# Mutating an antibody Fv against a Fructobacillus cysteine desulfurase

Target, a Fructobacillus cysteine desulfurase or one domain of it: MAFSKTVTVPKDGTYQIDPQIKKFTLLDLGFMTNNAGAYVLQRPLQPDLPIDQSIKLKIVFKADLSAFKLDVVSAAGIGPVDIFDRADKADVVELYHYYLQELEERQVIKKQS

Starting Fv: VH: QVQLQESGPGLVKPSETLSLTCTVSGFSVSDYLLHWVRQAPGKGLEWLGVIGRDDLIIYNTPFTSRLTISVDTSKNQFSLKLSSVTAADTAVYYCARGIFGTLEHWGQGTLVTVSS VL: EIVLTQSPDFQSVTPKEKVTITCRASQSVGKSLHWYQQKPDQSPKLLIKHASQSASGIPSRFSGSGSGTDFTLTINSLEAEDAATYYCQQSRSLPYTFGQGTKLEIK

Predicted complex (target, then binder):
Amino acid sequence: MAFSKTVTVPKDGTYQIDPQIKKFTLLDLGFMTNNAGAYVLQRPLQPDLPIDQSIKLKIVFKADLSAFKLDVVSAAGIGPVDIFDRADKADVVELYHYYLQELEERQVIKKQS
Amino acid sequence: QVQLQESGPGLVKPSETLSLTCTVSGFSVSDYLLHWVRQAPGKGLEWLGVIGRDDLIIYNTPFTSRLTISVDTSKNQFSLKLSSVTAADTAVYYCARGIFGTLEHWGQGTLVTVSS
Amino acid sequence: EIVLTQSPDFQSVTPKEKVTITCRASQSVGKSLHWYQQKPDQSPKLLIKHASQSASGIPSRFSGSGSGTDFTLTINSLEAEDAATYYCQQSRSLPYTFGQGTKLEIK
């Protein structure tokens, strides 16, 4: 998936970078820096599984915060995973929205509506 | 196990520079947000500033002209220097690691007295 | 900056009683409000995070509530070891700010 200023998640909505995004906030929220200087967050969506076996919400911001990626990935980091068509979707989608709501409250992303 | 420990001189003369070091274990200073907080005797807590990756340094506004926070990754330490001190800078100084808006791990604190 | 005002400044209480401490913010902090306990000659200890979430290892008698500008820390059955000074802290914006503190003594 390519970096963009907006990301549309099928069956959910479109998210954009909040204009007030700050590097401090990303680091405070547990984003880690990769070799390219990008900010990476991975959050497990199946809390009953070991962390390394869970599907994950994955969010990546470019080092300059100009663009991002947002998708759900398998435990191996391969996406996209469609969480809206699973037997356990109620729990997975609830936790997915909980994580995104935290990012919105901290002015990292905004949902378009 | 995450641990932080402040060290440095306990007595500093007025107009000189207060210098403290925080030594950490259980994590790398380069991976986390690291804060300095102080507490004057019998008073409340005052946030001084934070250092993180990518040369991120933010100081509380009253201290921007006097405060320097730095990191030494080879020693897994970060440091505070406060120049031109007065008696008002007498306090217990704490280093702390922050995440999700909280200061979850604190050092034991070190008292610095500014006196001639 | 965001000013936090705690109430009361000081309270002397009997063991087993319910204690309520309030923190009022000068502007909305959402749920970005945290509580610390500081015993004499010790560093602060995180009790409650994000208004109502207990930190690891904190006794269940401590609870928090509130959002926006008005927050409450409750100790449901006070124990002698709870004699300490309590601080609220906001993280909505930098600089982080703390309330002036509430000192609890046990009688």
């Amino acid at each position: 998936m390519a970096f963009s200023k907006t990301v549309t998640v099928p069956k959910d909505g479109t998210y954009q970078i909040d204009p007030q995004i700050k590097k401090f906030t990303l680091l405070d929220l547990g984003f880690m820096t990769n070799n390219a200087g990008a900010y990476v967050l991975q959050r497990p969506l199946q809390p009953d599984l070991p962390i390394d076996q869970s599907i994950k919400l994955k969010i990546v911001f470019k080092a300059d915060l100009s663009a991002f990626k947002l998708d759900v990935v398998s435990a191996a980091g391969i996406g996209p995973v469609d969480i809206f068509d699973r037997a356990d979707k109620a729990d997975v989608v609830e936790l997915y929205h909980y994580y995104l709501q935290e990012l919105e409250e901290r002015q990292v992303i905004k949902k378009q509506s | 196990q995450v641990q932080l420990q402040e060290s440095g001189p306990g007595l500093v003369k007025p107009s000189e520079t207060l210098s403290l070091t925080c030594t950490v274990s259980g994590f790398s200073v380069s991976d986390y947000l690291l804060h300095w907080v102080r507490q004057a005797p019998g008073k409340g807590l005052e946030w001084l500033g934070v250092i993180g990756r990518d040369d991120l340094i933010i100081y509380n506004t009253p201290f921007t002209s006097r405060l320097t926070i730095s990191v030494d990754t080879s020693k897994n330490q970060f440091s505070l220097k406060l120049s031109s001190v007065t008696a008002a800078d007498t306090a217990v100084y704490y280093c702390a690691r922050g995440i999700f808006g909280t200061l979850e791990h604190w050092g034991q604190g070190t008292l610095v007295t500014v006196s001639s | 900056e965001i000013v936090l005002t705690q109430s009361p400044d000081f309270q002397s209480v009997t063991p087993k009683e319910k204690v309520t401490i309030t923190c009022r913010a000068s502007q909305s902090v959402g749920k970005s409000l945290h509580w610390y306990q500081q015993k004499p000659d010790q560093s602060p200890k995180l009790l409650i995070k994000h208004a109502s979430q207990s930190a690891s290892g904190i006794p269940s008698r401590f609870s928090g509530s509130g959002s926006g500008t008005d927050f409450t820390l409750t100790i449901n059955s006070l124990e002698a070891e709870d004699a300490a000074t309590y601080y609220c802290q906001q993280s909505r914006s930098l600089p982080y700010t703390f309330g002036q503190g509430t000192k609890l003594e046990i009688k």

Residues are numbered sequentially along each chain, not by an antibody scheme. All structures were modelled, and each mutation's effect on binding was assessed by computation rather than experiment.

The site centred on a target helix bearing Phe24, Leu27, Asp28 and Leu29. Hydrophobic side chains from both antibody chains surrounded Phe24, the CDR-H3 backbone hydrogen-bonded to Asp28, and CDR-L3 reached target Glu105.

## 1. Heavy-chain R53K

Arg53 in CDR-H2 lay against target Leu27 and Thr33, hydrogen-bonding to the latter. With lysine, predicted affinity was essentially unchanged, and the parent sequence was kept. Lys53 retained only the Thr33 packing, suggesting that the hydrogen bond contributed little.

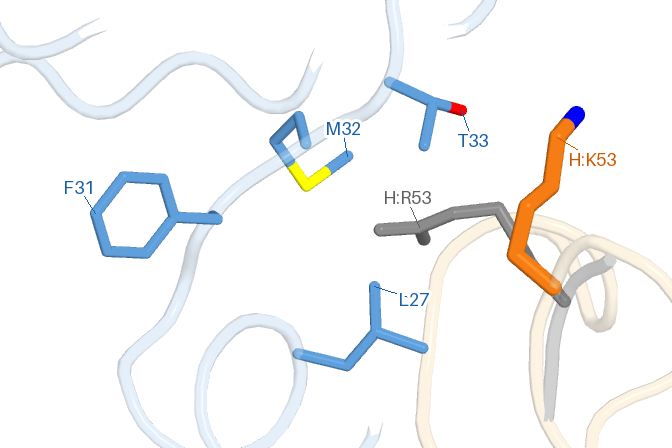
Heavy-chain R53K near target Leu27 and Thr33, with the old side chain gray, the new one orange and target residues blue. Only one of the repeated predictions is pictured each time, with dashes for its possible hydrogen bonds; the discussion ignores those that don't recur across predictions.

## 2. Heavy-chain L33Y, V50Y and R53F

Leu33 in CDR-H1 contacted target Phe24, Leu27 and Asp28; in CDR-H2, Val50 met Phe24 and Arg53 met Leu27 and Thr33. Predicted affinity fell sharply. No reliable pose emerged, but the added rings may have crowded the helix.

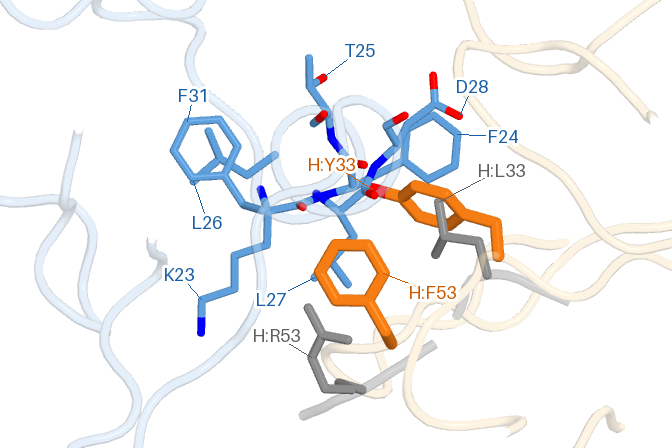
Heavy-chain R53F and L33Y overlaid on the parent pose, near target Phe24, Leu27 and Asp28.

## 3. Heavy-chain D54L and F100Y, light-chain L94G

Asp54 hydrogen-bonded to target Tyr39, Phe100 in CDR-H3 engaged Asp28 and Leu29, and Leu94 in CDR-L3 touched Phe24. The design greatly underperformed in silico and could not be placed confidently. Removing a side chain beside Phe24 was one possible cause.

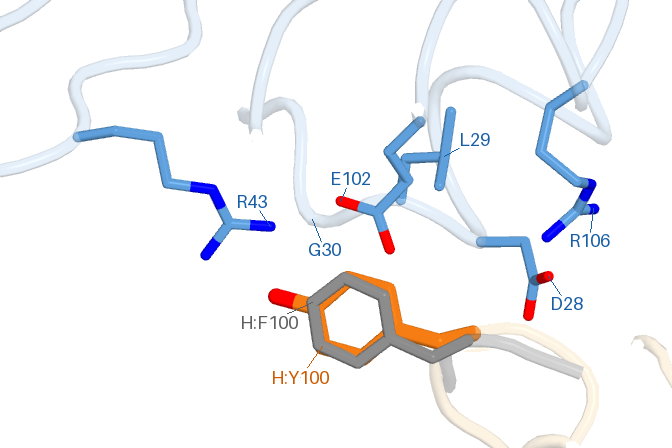
Heavy-chain F100Y overlaid on the parent pose, near target Asp28, Leu29 and Glu102.

## 4. Heavy-chain F100D, light-chain Q53L and L94M

Phe100 rested on target Leu29 and Leu94 on Phe24, while Gln53 in CDR-L2 grazed Tyr98. A steep fall in predicted affinity followed, leaving the pose uncertain. Target Asp28 and Glu102 might have repelled the aspartate, though its effect was not isolated.

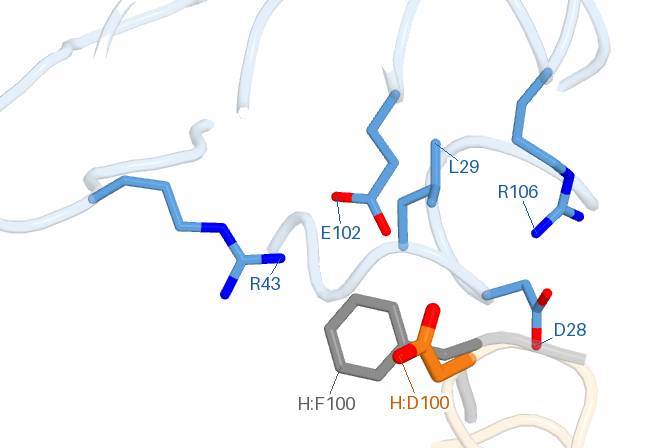
Heavy-chain F100D superimposed on the parent pose, beside target Asp28, Leu29 and Glu102.

## 5. Heavy-chain L33W and I99N, light-chain L94I

Leu33 and Leu94 both contacted target Phe24, and Ile99 in CDR-H3 brushed Asp28 and Gly30. This combination underperformed by a wide margin in silico. Without a dependable pose, crowding by tryptophan remained a guess.

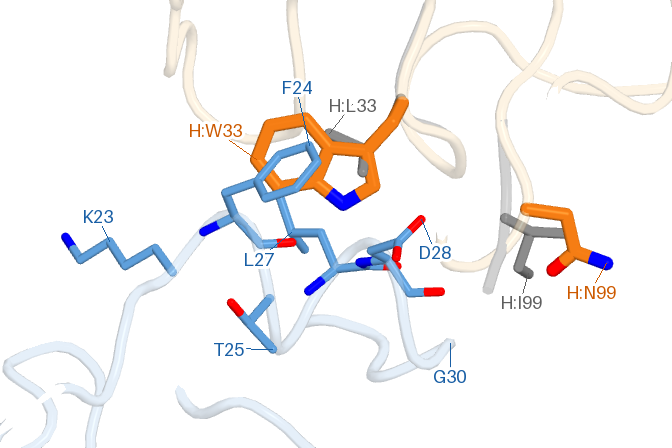
Heavy-chain L33W and I99N laid onto the parent pose, near target Phe24, Asp28 and Gly30.

## 6. Heavy-chain L33F, R53K and G98Y

Leu33 and Arg53 shared target Leu27, while Gly98 in CDR-H3 just reached Asp28. Predicted affinity fell far, and the pose was unresolved. Since R53K alone had been tolerated, the new aromatic rings were the likelier cause.

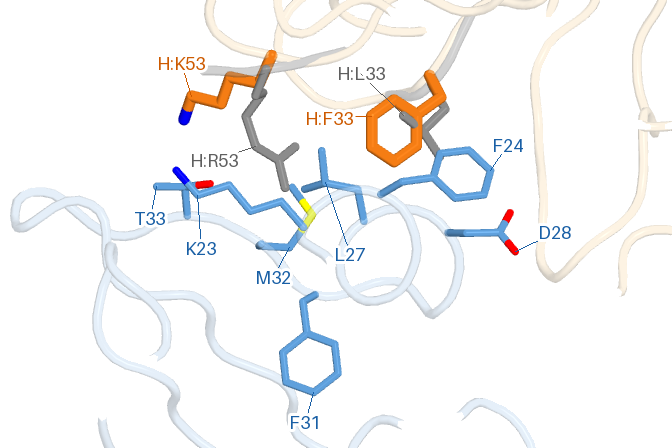
Heavy-chain L33F and R53K overlaid on the parent pose, near target Phe24, Leu27 and Thr33.

## 7. Heavy-chain R53Q, L56Y and I99E

Arg53 contacted target Leu27 and Thr33, Leu56 in CDR-H2 met Phe24, and Ile99 skimmed Asp28. In silico, the design underperformed severely and gave no trustworthy pose. An acid near Asp28 or extra bulk near Phe24 could have contributed.

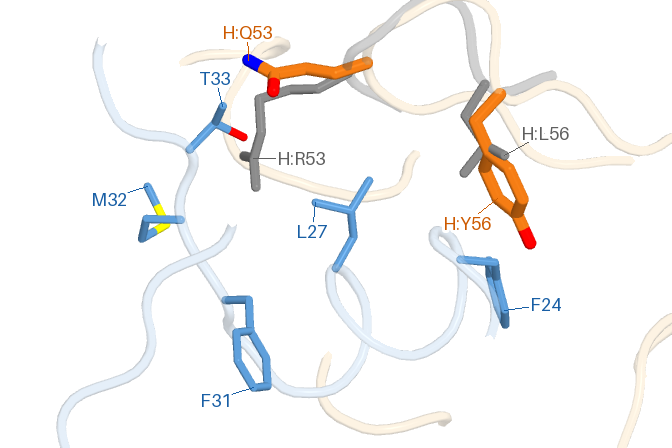
Heavy-chain R53Q and L56Y superimposed on the parent pose, beside target Phe24, Leu27 and Thr33.

## 8. Heavy-chain G101Y

Gly101 in CDR-H3 hydrogen-bonded through its backbone to target Asp28. Tyrosine here was enough to make predicted affinity fall steeply. The new contacts were uncertain, but the loop probably needed glycine's small size or backbone freedom to approach Asp28.

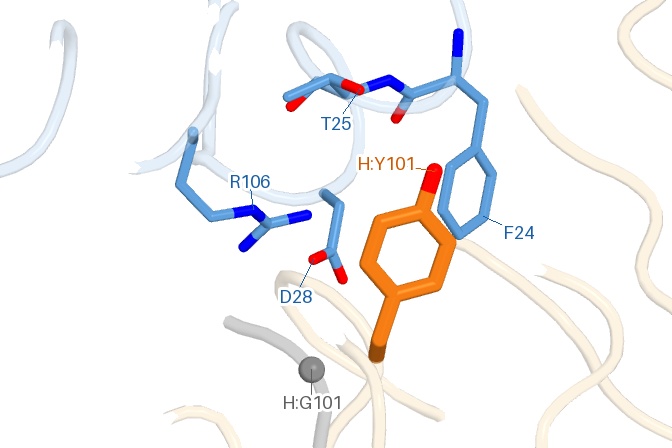
Heavy-chain G101Y laid onto the parent pose, near target Phe24, Thr25 and Asp28.

## 9. Heavy-chain L33F, L56Q and I99Y

Leu33 and Leu56 lay against target Phe24, and Ile99 lightly touched Asp28 and Gly30. The fall in predicted affinity was large, with no credible pose. Added bulk and polarity may have disrupted the packing around Phe24.

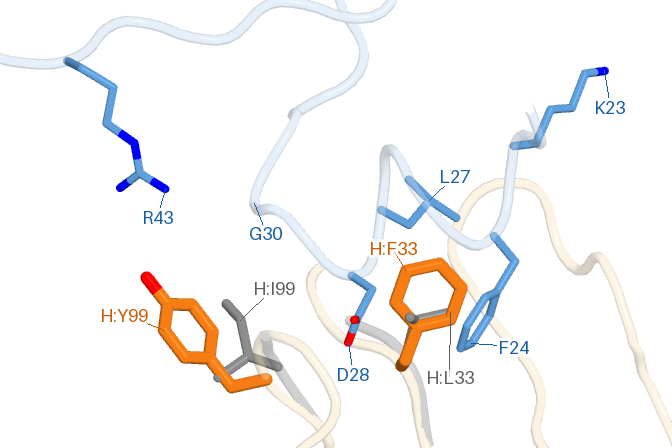
Heavy-chain L33F and I99Y overlaid on the parent pose, near target Phe24, Asp28 and Gly30.

## 10. Heavy-chain I99G and F100W, light-chain K31H

Ile99 grazed target Asp28 and Gly30, Phe100 engaged Asp28 and Leu29, and Lys31 in CDR-L1 scarcely reached Glu105. The design outperformed in silico and became the parent sequence.

Trp100 preserved phenylalanine's contacts, Gly99 brushed Asp28, and the His31 backbone hydrogen-bonded to Glu105. Heavy-chain His35 and Leu56 gained packing against target Phe24 and Leu27 respectively, as did light-chain Arg92 against Gln107. Heavy-chain Arg53 lost its Thr33 packing, and Asp54 its bond to Tyr39. The interface seemed to have resettled, and no single mutation could be credited.

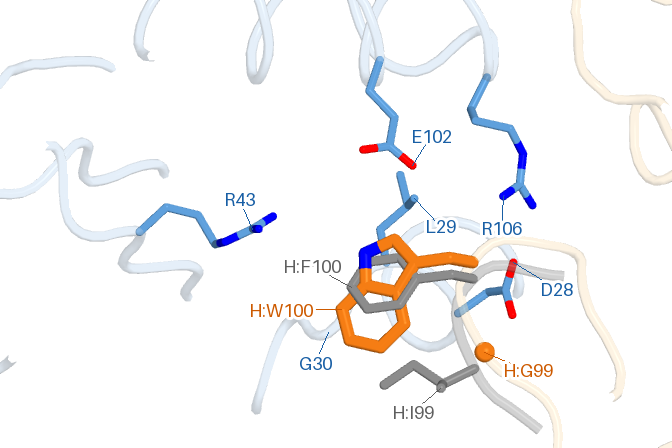
Heavy-chain F100W and I99G near target Asp28, Leu29 and Glu102.

## 11. Light-chain H31L, Q53D and R92H

His31 hydrogen-bonded to target Glu105, Gln53 grazed Tyr98, and Arg92 bonded to Gln107 and the Glu105 backbone. Predicted affinity fell. Leu31 and His92 made only glancing contacts, Asp53 made no steady one, and heavy-chain His35 lost its Phe24 packing. The missing hydrogen bonds plausibly explained the decline.

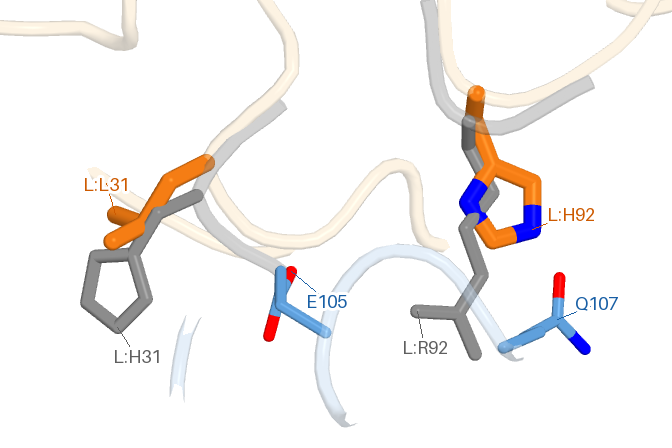
Light-chain R92H and H31L beside target Glu105 and Gln107.

## 12. Light-chain S32D

Ser32 in CDR-L1 made slight contact with target Glu105 and Arg106. The aspartate design underperformed the parent sequence in silico. Its carboxylate sat close to that of Glu105, pointing to charge repulsion.

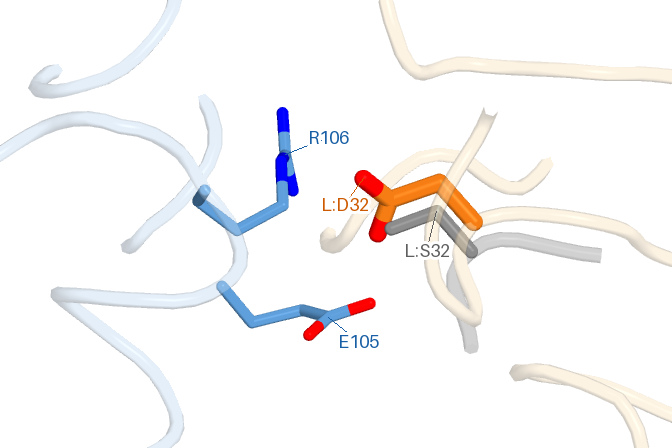
Light-chain S32D beside target Glu105 and Arg106.

## 13. Heavy-chain R53I and G101R, light-chain G30N

Arg53 touched target Leu27 and hydrogen-bonded to the Phe31 backbone, Gly101 bonded to Asp28, and light-chain Gly30 skimmed Glu105. Predicted affinity fell heavily, and no pose was convincing. Losing Gly101 was a likely contributor, given design 8.

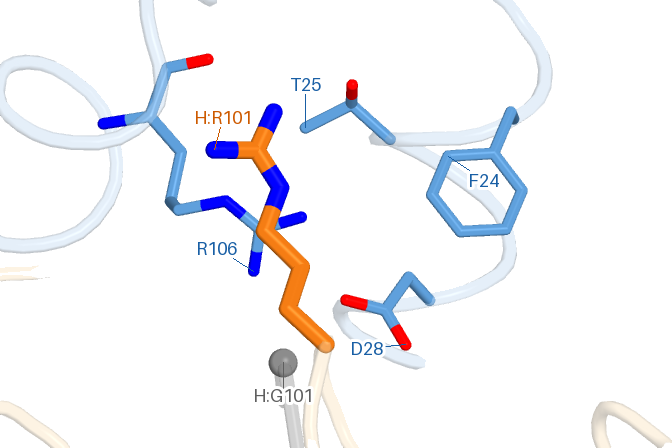
Heavy-chain G101R superimposed on the parent pose, near target Phe24, Asp28 and Arg106.

## 14. Heavy-chain W100H

Trp100 rested against target Leu29 while its backbone hydrogen-bonded to Asp28. With histidine, predicted affinity rose, and this design became the parent sequence. His100 kept those contacts and added packing and a hydrogen bond with target Glu102. Its compact, polar ring apparently suited a spot where a hydrophobic residue bordered an acidic one.

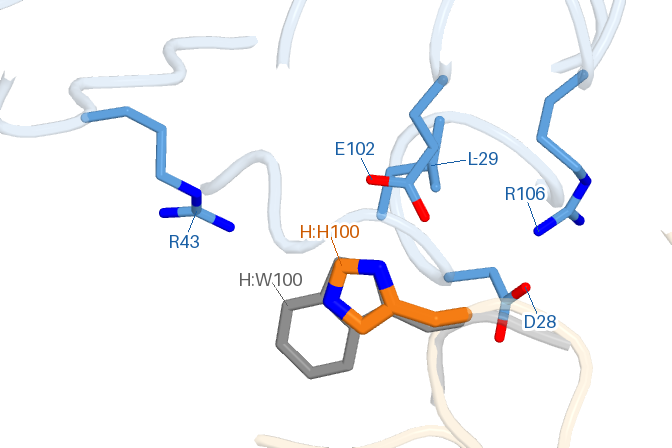
Heavy-chain W100H near target Asp28, Leu29 and Glu102.

## 15. Heavy-chain L33Q

Leu33 nestled against target Phe24, Leu27 and Asp28. Glutamine underperformed it in silico. Gln33 touched the same residues, so its contacts alone did not explain the result, although heavy-chain Arg53 lost packing against target Met32. A polar amide probably fitted poorly between hydrophobic side chains.

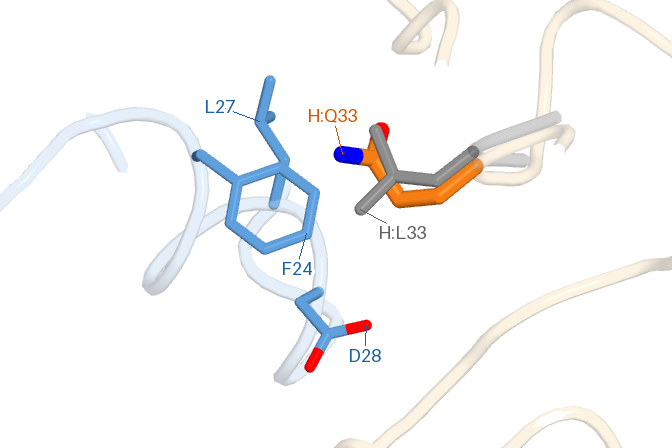
Heavy-chain L33Q beside target Phe24, Leu27 and Asp28.

## 16. Heavy-chain L33I

Leu33, still against target Phe24, Leu27 and Asp28, was exchanged for its isomer. Predicted affinity held roughly steady, and the parent sequence kept leucine. Ile33 retained Phe24 and Leu27 but not Asp28, suggesting that the hydrophobic contacts mattered most.

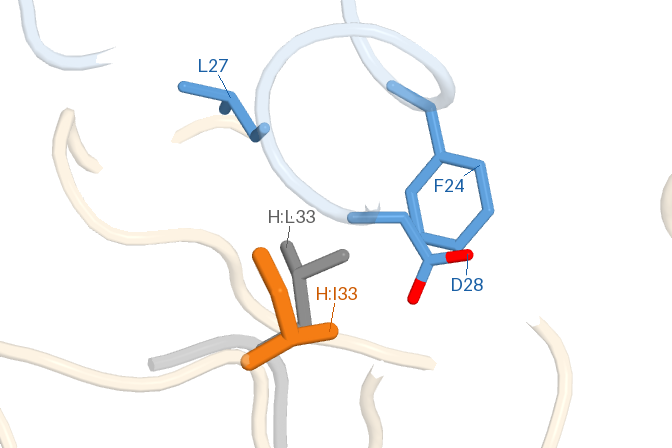
Heavy-chain L33I beside target Phe24, Leu27 and Asp28.

## 17. Heavy-chain L33E and V50I, light-chain S91W

Leu33 and Val50 both met target Phe24, and Ser91 in CDR-L3 grazed Arg106. The design underperformed markedly in silico, with no reliable pose. Glutamate near target Asp28 or tryptophan's bulk could have accounted for the large loss.

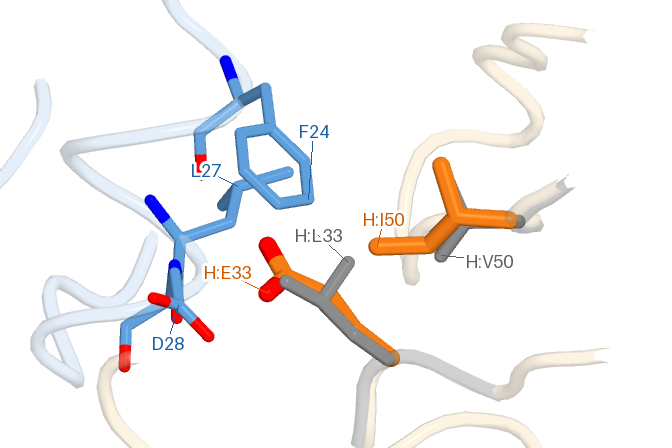
Heavy-chain L33E and V50I overlaid on the parent pose, near target Phe24, Leu27 and Asp28.

## The final sequence and what the target wants

Design 14 was the best overall, carrying heavy-chain I99G and F100H and light-chain K31H. It far outperformed the starting Fv in silico, and its interface was predicted with confidence.

Final Fv: VH: QVQLQESGPGLVKPSETLSLTCTVSGFSVSDYLLHWVRQAPGKGLEWLGVIGRDDLIIYNTPFTSRLTISVDTSKNQFSLKLSSVTAADTAVYYCARGGHGTLEHWGQGTLVTVSS VL: EIVLTQSPDFQSVTPKEKVTITCRASQSVGHSLHWYQQKPDQSPKLLIKHASQSASGIPSRFSGSGSGTDFTLTINSLEAEDAATYYCQQSRSLPYTFGQGTKLEIK

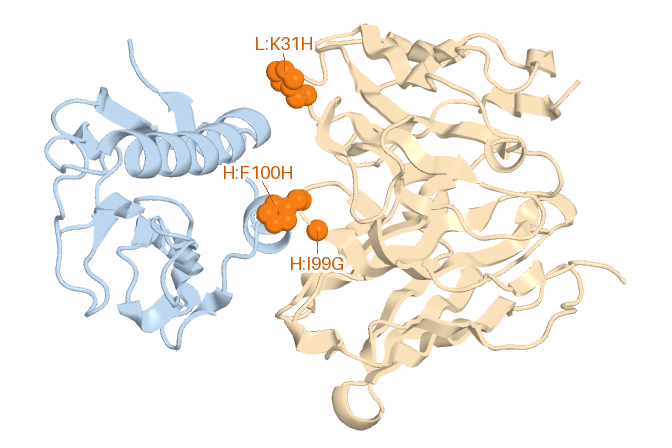
The final complex, with the target pale blue, the binder pale orange and side chains that differ from the start as orange spheres.

The predictions favored a hydrophobic cradle for target Phe24 and Leu27, built from heavy-chain Leu33, Val50, Leu56 and Ile58 and light-chain Leu94 and Tyr96. Heavy-chain position 33 did best with leucine or isoleucine. Glutamine was poorer, and designs with an aromatic or acidic residue there fared far worse, though all carried other mutations.

At target Asp28, they favored backbone hydrogen bonds from heavy-chain Gly99, His100 and Gly101. Position 101 appeared to need glycine, while histidine at 100 could reach both target Leu29 and Glu102. Heavy-chain Arg53 bonded to the target backbone, although lysine had been tolerated in the starting Fv.

Around target Glu105 and Gln107, they favored hydrogen bonding from light-chain Ser32, Arg92 and the His31 backbone. Overall, the predictions argued against an acid beside Glu105, a large side chain at heavy-chain position 101, and polar or, less certainly, bulky replacements around Phe24.